# A minibinder against a Meloidogyne Kunitz domain

The starting design is a 94-residue helical minibinder that lays its third and fourth helices against a BPTI/Kunitz inhibitor domain-containing protein from the root-knot nematode Meloidogyne. All structures and binding outcomes here are computed, and none is measured in an experiment.

Target sequence, possibly one domain of the protein: MNSSHSEDREGHSQTTGSPTLFKKRCQKDKDEGNSDCNKPHPTDSWWYAKADKECKSFKYKGCGGNNNRFKSKSLCEKACKKK

Starting binder: SAVRQMRRFYRRTARARTLQEKLRIAKEMQRFVEAQGGTTKDHKDLRAFVEIHISSVEYALAQPRPPRDELEEIVQSARYALNLFRRIKRKEAQ

Predicted starting complex, target first:
Amino acid sequence: MNSSHSEDREGHSQTTGSPTLFKKRCQKDKDEGNSDCNKPHPTDSWWYAKADKECKSFKYKGCGGNNNRFKSKSLCEKACKKK
Amino acid sequence: SAVRQMRRFYRRTARARTLQEKLRIAKEMQRFVEAQGGTTKDHKDLRAFVEIHISSVEYALAQPRPPRDELEEIVQSARYALNLFRRIKRKEAQ
Repeated sequence: MNSSHSEDREGHSQTTGSPTLFKKRCQKDKDEGNSDCNKPHPTDSWWYAKADKECKSFKYKGCGGNNNRFKSKSLCEKACKKK
Repeated sequence: SAVRQMRRFYRRTARARTLQEKLRIAKEMQRFVEAQGGTTKDHKDLRAFVEIHISSVEYALAQPRPPRDELEEIVQSARYALNLFRRIKRKEAQ
């Protein structure tokens, strides 16, 4: 009865960096983190601001935070912006 | 073949029992993908996506109890990297 592994090719529009794959990540608020770990690495970072539908920069403190954080604007856009 | 190597990275990621092992595999995959080279948009996208995949593992590793959906994201993103690589190889084969 159950389960066919036949793959449906139709109806799938896959884009690089699909927003569905990272939907929860892209919806989190900016989190600048803290300096409360052994080797903090503060760095300029990027996050997806869902209210503006735009990737924006911020200064990450080096420890903690959340995964709405990318090393470059381009990575943020590939993960979170729609094409 | 190179596609078989990428499929192995995905399968090893899915089977790995620790996030530390998943991170090790993700970095191996990154080196493999970078060694393939290429300057097309698809090649650049694949390298960028592998960096995003590594960051997903690193973030999960930094949490004492990563949520189930973040753990599933890691496996799914490894599969997505395989699919991007397959697309590249199909185009190269013409």

On binder helix 3, Phe49 and Ile52 cover the target's Phe22, with Ile52 also reaching Leu75 and Ala79. Binder Asp45 forms a salt bridge with target Lys78, Ser55 and Ser56 hydrogen-bond to target Arg25, and Tyr59 rests on the target's Asn66 and Asn67. From helix 4, Glu70 pairs with target Lys28 and Tyr80 lies against target Leu21. Each step mutates the running best, which begins as this design.

## Helix 3 and neighboring helix 2

With S55Q, on helix 3, affinity for the target is predicted to increase. Serine hydrogen-bonds to target Arg25, whereas the longer glutamine lies against target Lys71. Binder Tyr59 also gains contact with target Gly65, including a backbone hydrogen bond. Glutamine's reach may suit this gap better. The mutation is carried forward.

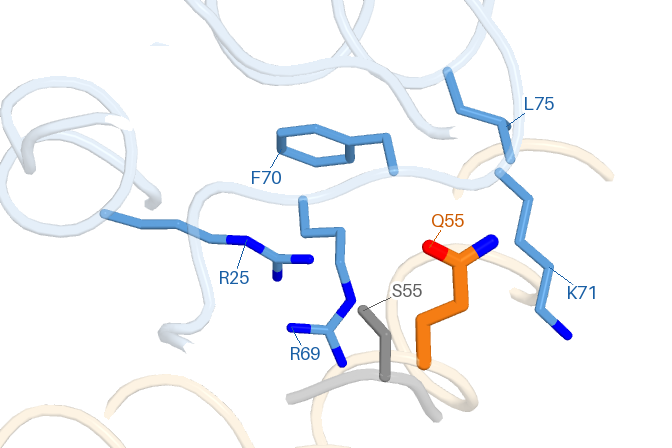
S55Q near target Arg25 and Lys71, with the old side chain in gray, the new one in orange and target residues in blue. In every panel, a dashed line is a polar contact in that particular model; the text follows the consensus of the predictions, so the two can differ.

With D45W and E51L, both on helix 3, the binder is expected to hold the target less firmly. Trp45 touches target Lys78 but cannot keep aspartate's salt bridge, while Leu51 meets target Leu75 much as glutamate does. Losing the charge pair is a plausible cause, although the two mutations cannot be separated. Neither is kept.

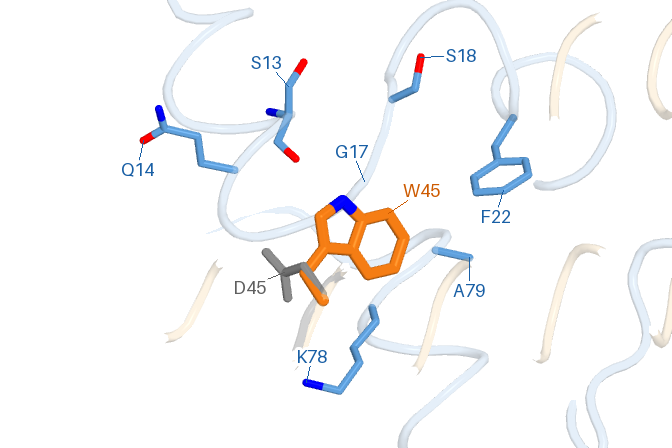
D45W near target Phe22 and Lys78, with the old binder laid onto the new pose.

With Q30R, the binder's predicted rank is alongside the running best. This position is on helix 2, where neither side chain makes steady contact with the target. Elsewhere, binder Tyr80 gains a hydrogen bond to target Ser18 and binder Ser77 leaves target Phe22, with no apparent net effect. Gln30 stays.

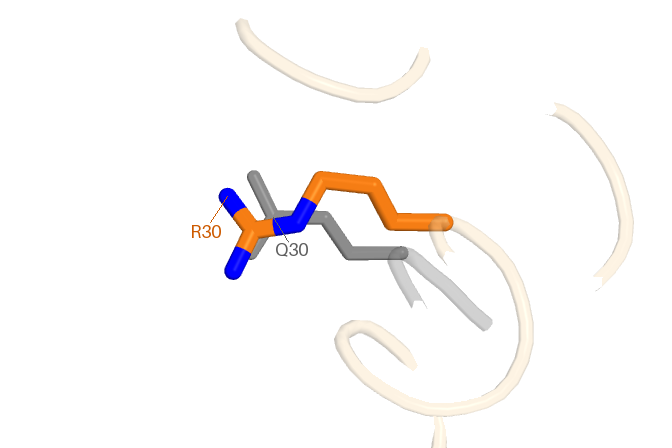
Q30R, with no target residue close enough to be drawn.

## Where helices 3 and 4 meet the target

With D69W, on helix 4, predicted affinity falls sharply. Aspartate rests against target Lys24, and tryptophan touches both Lys24 and Lys28. However, binder Glu73 loses a salt bridge to target Arg25, and binder Tyr59 and Glu70 lose their respective contacts with target Arg69 and Asn67. A bulky, neutral ring in this positive patch probably displaces its neighbors. Asp69 stays.

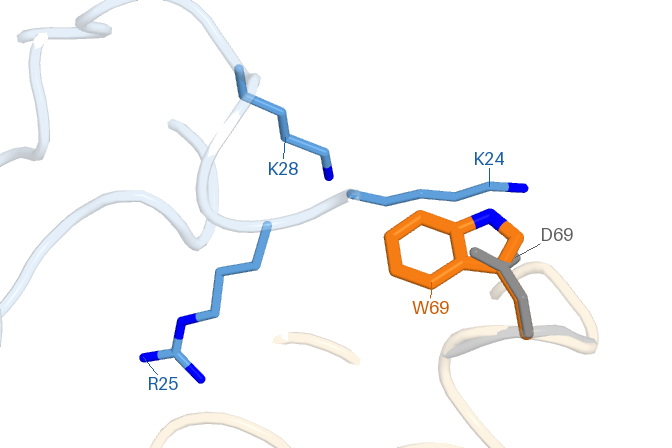
D69W near target Lys24, Arg25 and Lys28, with the old binder laid onto the new pose.

With I52S on helix 3 and Y80I on helix 4, the binder is predicted to hold the target far less firmly. In the running best, Ile52 sits against target Phe22 and Leu75, and Tyr80 against target Leu21. The mutant cannot be placed reliably, so its contacts are unknown. A small polar serine would be a poor cover for that hydrophobic patch, but losing the tyrosine ring may matter too. Both mutations are dropped.

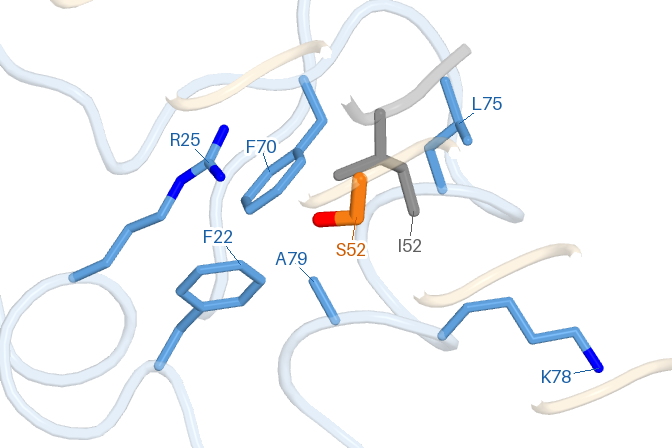
I52S near target Phe22, Leu75 and Ala79.

With Q55E and D69N, the binder ranks below the running best in predicted binding. Glu55 keeps the contact with target Lys71 and adds a salt bridge to target Arg25, while Asn69 only grazes target Lys24. Binder Tyr59 loses target Gly65, and binder Glu51 leaves target Leu75. The new charge pair seems not to offset the losses, and neither mutation is kept.

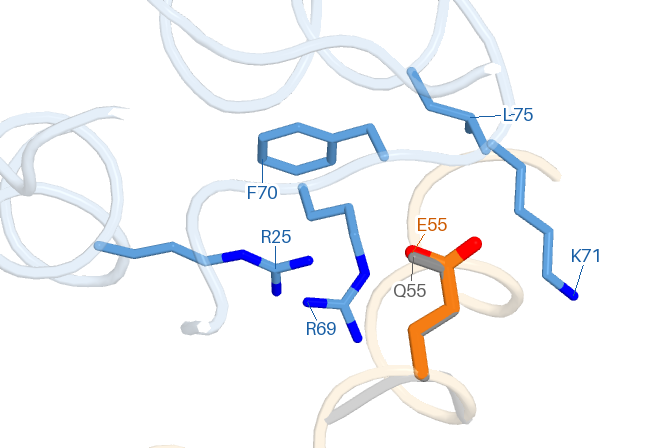
Q55E near target Arg25 and Lys71, with the old binder laid onto the new pose.

## Around the target's Phe22, Leu75 and Lys78

With F49Y and A62D, both on helix 3, affinity is expected to rise. Tyr49 retains phenylalanine's contacts with target Phe22 and Lys78, and adds hydrogen bonds to target Ser18 and the Lys78 backbone. Position 62 has no steady partner before or after. The pose shifts, giving binder Asp69 a salt bridge to target Lys28 and taking binder Tyr59 off target Gly65 and Asn66.

The added hydroxyl is an attractive explanation, but extra negative charge may also help against this basic target. Both mutations are carried forward.

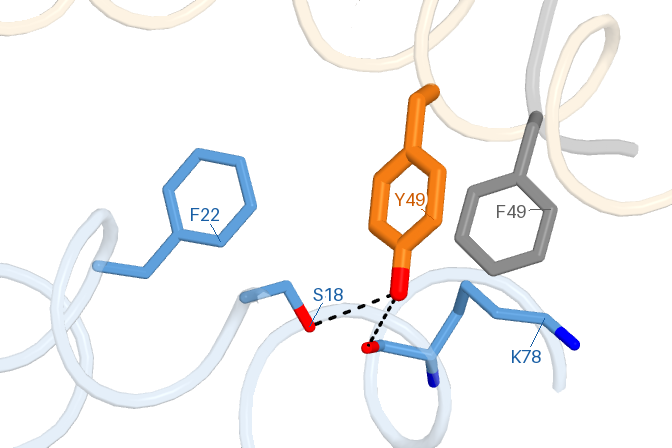
F49Y near target Ser18, Phe22 and Lys78.

With E51R, the binder is modelled to hold the target about as firmly. Glutamate and arginine both lie against target Leu75. Since reversing the charge changes so little, this contact probably relies on the side chain's carbon stem. Glu51 stays.

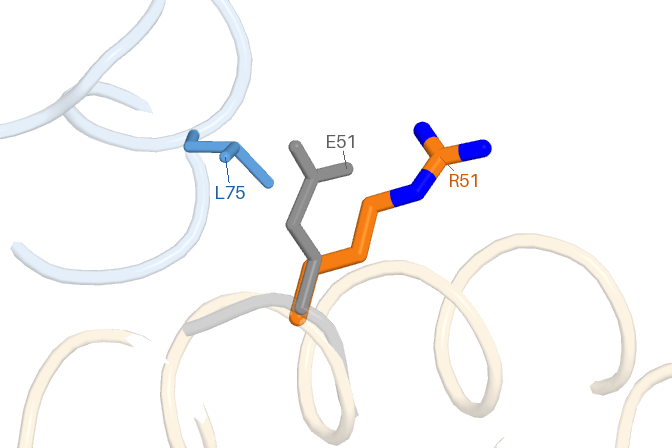
E51R beside target Leu75.

With Y49S and E51V, the binder's computed rank is below the running best. Val51 still touches target Leu75, but Ser49 gives up all of tyrosine's steady contacts, at target Ser18, Phe22 and Lys78. The pose shifts, and binder Asp45 also leaves Lys78. Removing the ring is the likelier cause, though it is not tested alone. Both mutations are dropped.

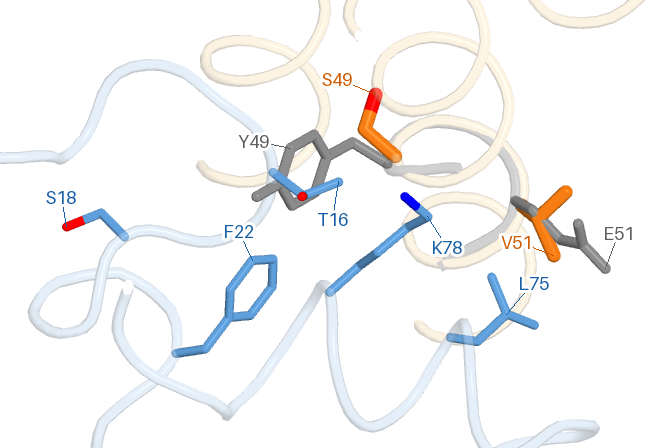
Y49S and E51V near target Ser18, Phe22, Leu75 and Lys78.

With A48W on helix 3 and E70S on helix 4, affinity is predicted to decrease. Alanine touches only target Lys78, whereas tryptophan also spreads over Ser74 and Leu75. Ser70 loses glutamate's salt bridge to target Lys28 and hardly reaches target Asn67. The pose shifts, and binder Tyr59 trades target Arg69 for Asn66. Either added bulk at 48 or lost reach at 70 could be responsible, and neither mutation is kept.

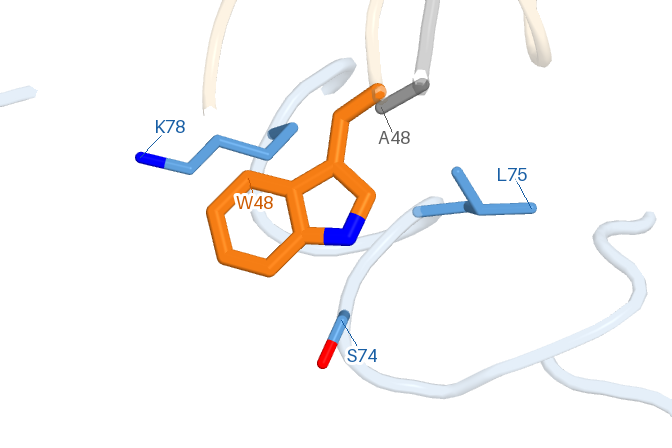
A48W near target Ser74, Leu75 and Lys78.

## Along the target's Asn67 to Lys71 loop

With E70Q, the binder is expected to hold the target about as firmly. Glutamine loses the salt bridge to target Lys28 but stays against target Asn67. That bridge therefore looks dispensable, and its loss alone is unlikely to explain the previous step. Glu70 stays.

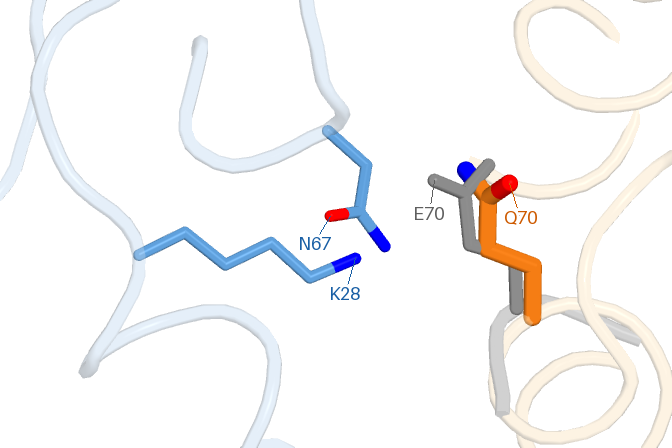
E70Q near target Lys28 and Asn67.

With Q55E, now by itself, the binder ranks alongside the running best in predicted binding. Where glutamine leans on target Lys71, glutamate hydrogen-bonds to its backbone and pairs with target Arg25. The cost of taking a charge out of water may cancel those gains. This points toward D69N in the earlier pair, although the binder has changed since then. Gln55 stays.

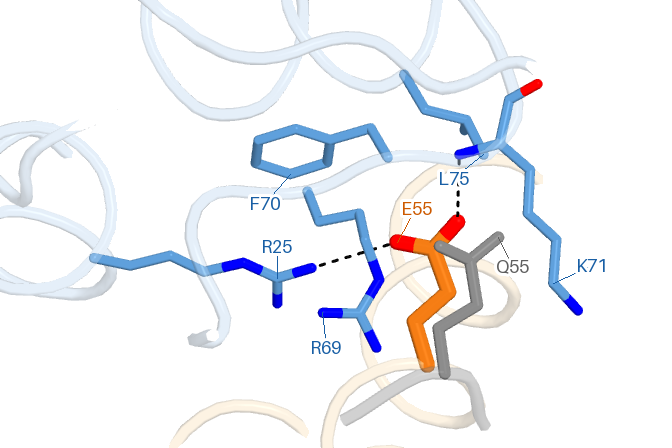
Q55E near target Arg25 and Lys71.

With Y59N, on helix 3, computed affinity increases. Asparagine keeps tyrosine's contacts with target Asn67 and Arg69, and adds hydrogen bonds to both the side chain and backbone of Arg69. Binder Asp62 now hydrogen-bonds to target His41, and binder Ile52 gains contact with target Lys78 as Asp45 loses it. A compact amide probably lets the helix settle closer to this polar loop. The mutation is carried forward.

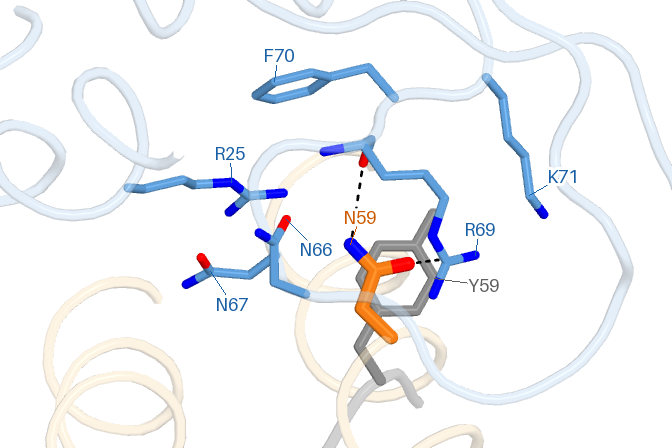
Y59N near target Asn66, Asn67 and Arg69.

## The rim near the target's N-terminal stretch

With D42L, on helix 3, the binder is predicted to hold the target about as firmly. Neither side chain has a steady partner, so leucine apparently finds nothing to bury itself against. Binder Lys41 comes near the like-charged target Lys83, and binder Tyr80 leaves target Gly17, without a clear penalty. Asp42 stays.

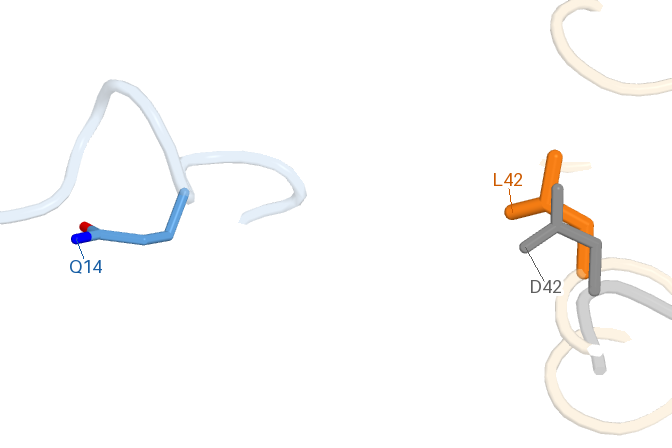
D42L near target Gln14.

With N83K, on helix 4, the binder's expected rank is level with the running best. Neither asparagine nor lysine engages the target steadily, which probably explains why the added charge matters little. Binder Asn83 stays.

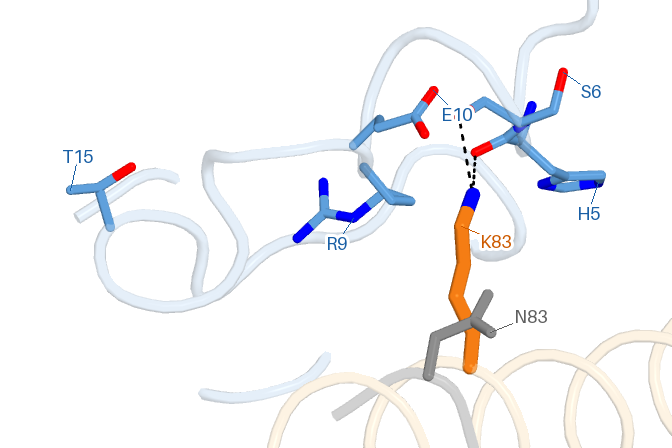
N83K near target His5, Arg9 and Glu10.

With R87L, further along helix 4, predicted affinity stays put. Neither side chain makes steady contact with the target. Binder Tyr49 and Tyr80 pick up target Pro19, Glu73 reaches target Leu21, and Tyr80 leaves target Gly17, but these small rearrangements bring no evident benefit. Arg87 stays.

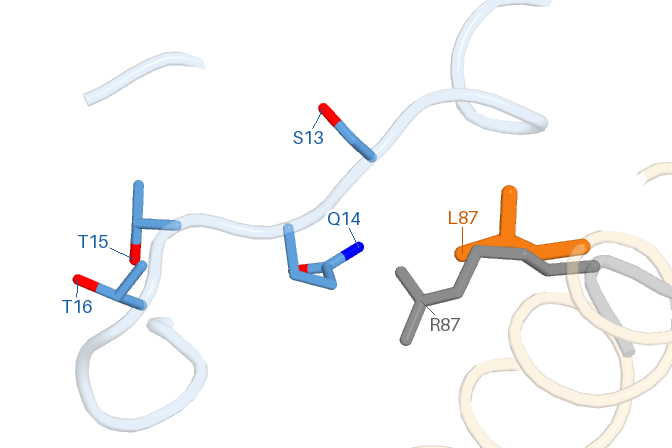
R87L near target Gln14, Thr15 and Thr16.

## The whole interface

The best design carries F49Y, S55Q, Y59N and A62D. It is predicted to bind far better than the start, and its interface is modelled with confidence.

Its sequence: SAVRQMRRFYRRTARARTLQEKLRIAKEMQRFVEAQGGTTKDHKDLRAYVEIHIQSVENALDQPRPPRDELEEIVQSARYALNLFRRIKRKEAQ

In this model, binder Asp62 hydrogen-bonds to target His41 and Tyr60 and forms a salt bridge with target Arg69, although it has no steady partner when first introduced. The salt bridge between binder Asp45 and target Lys78 is also present.

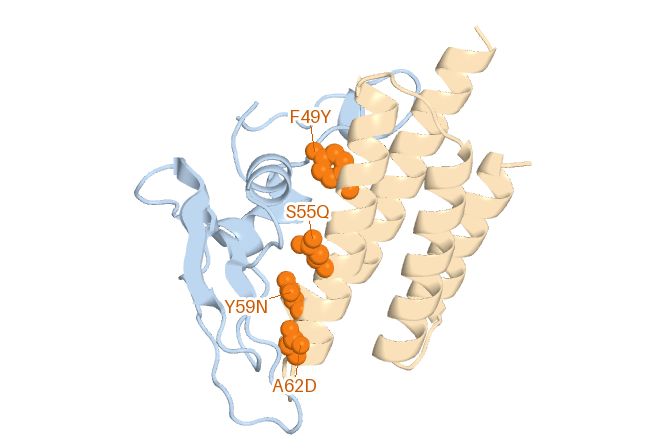
The final complex, with the target in pale blue, the binder in pale orange and side chains that differ from the start as orange spheres.

The predictions favor hydrophobic cover over the target's Phe22 and Leu75, supplied by binder Ile52 and an aromatic ring at 49, with Tyr80 on target Leu21. Along the target's Asn67 to Lys71 loop, they favor polar side chains of suitable length: glutamine or glutamate at 55 and a compact asparagine at 59. Binder acids at 45, 62, 69 and 73 complement the target's lysines and arginines. Support for positions 45, 49, 52, 62 and 80 comes from paired mutations and modelled contacts, so their individual contributions remain uncertain.

The predictions argue against tryptophan at 69 and, more tentatively, against tryptophan at 45 or 48 and serine at 49 or 52. Binder position 51 tolerates charge reversal and position 70 tolerates a neutral amide, while the mutations tried at 30, 42, 83 and 87 offer no predicted gain.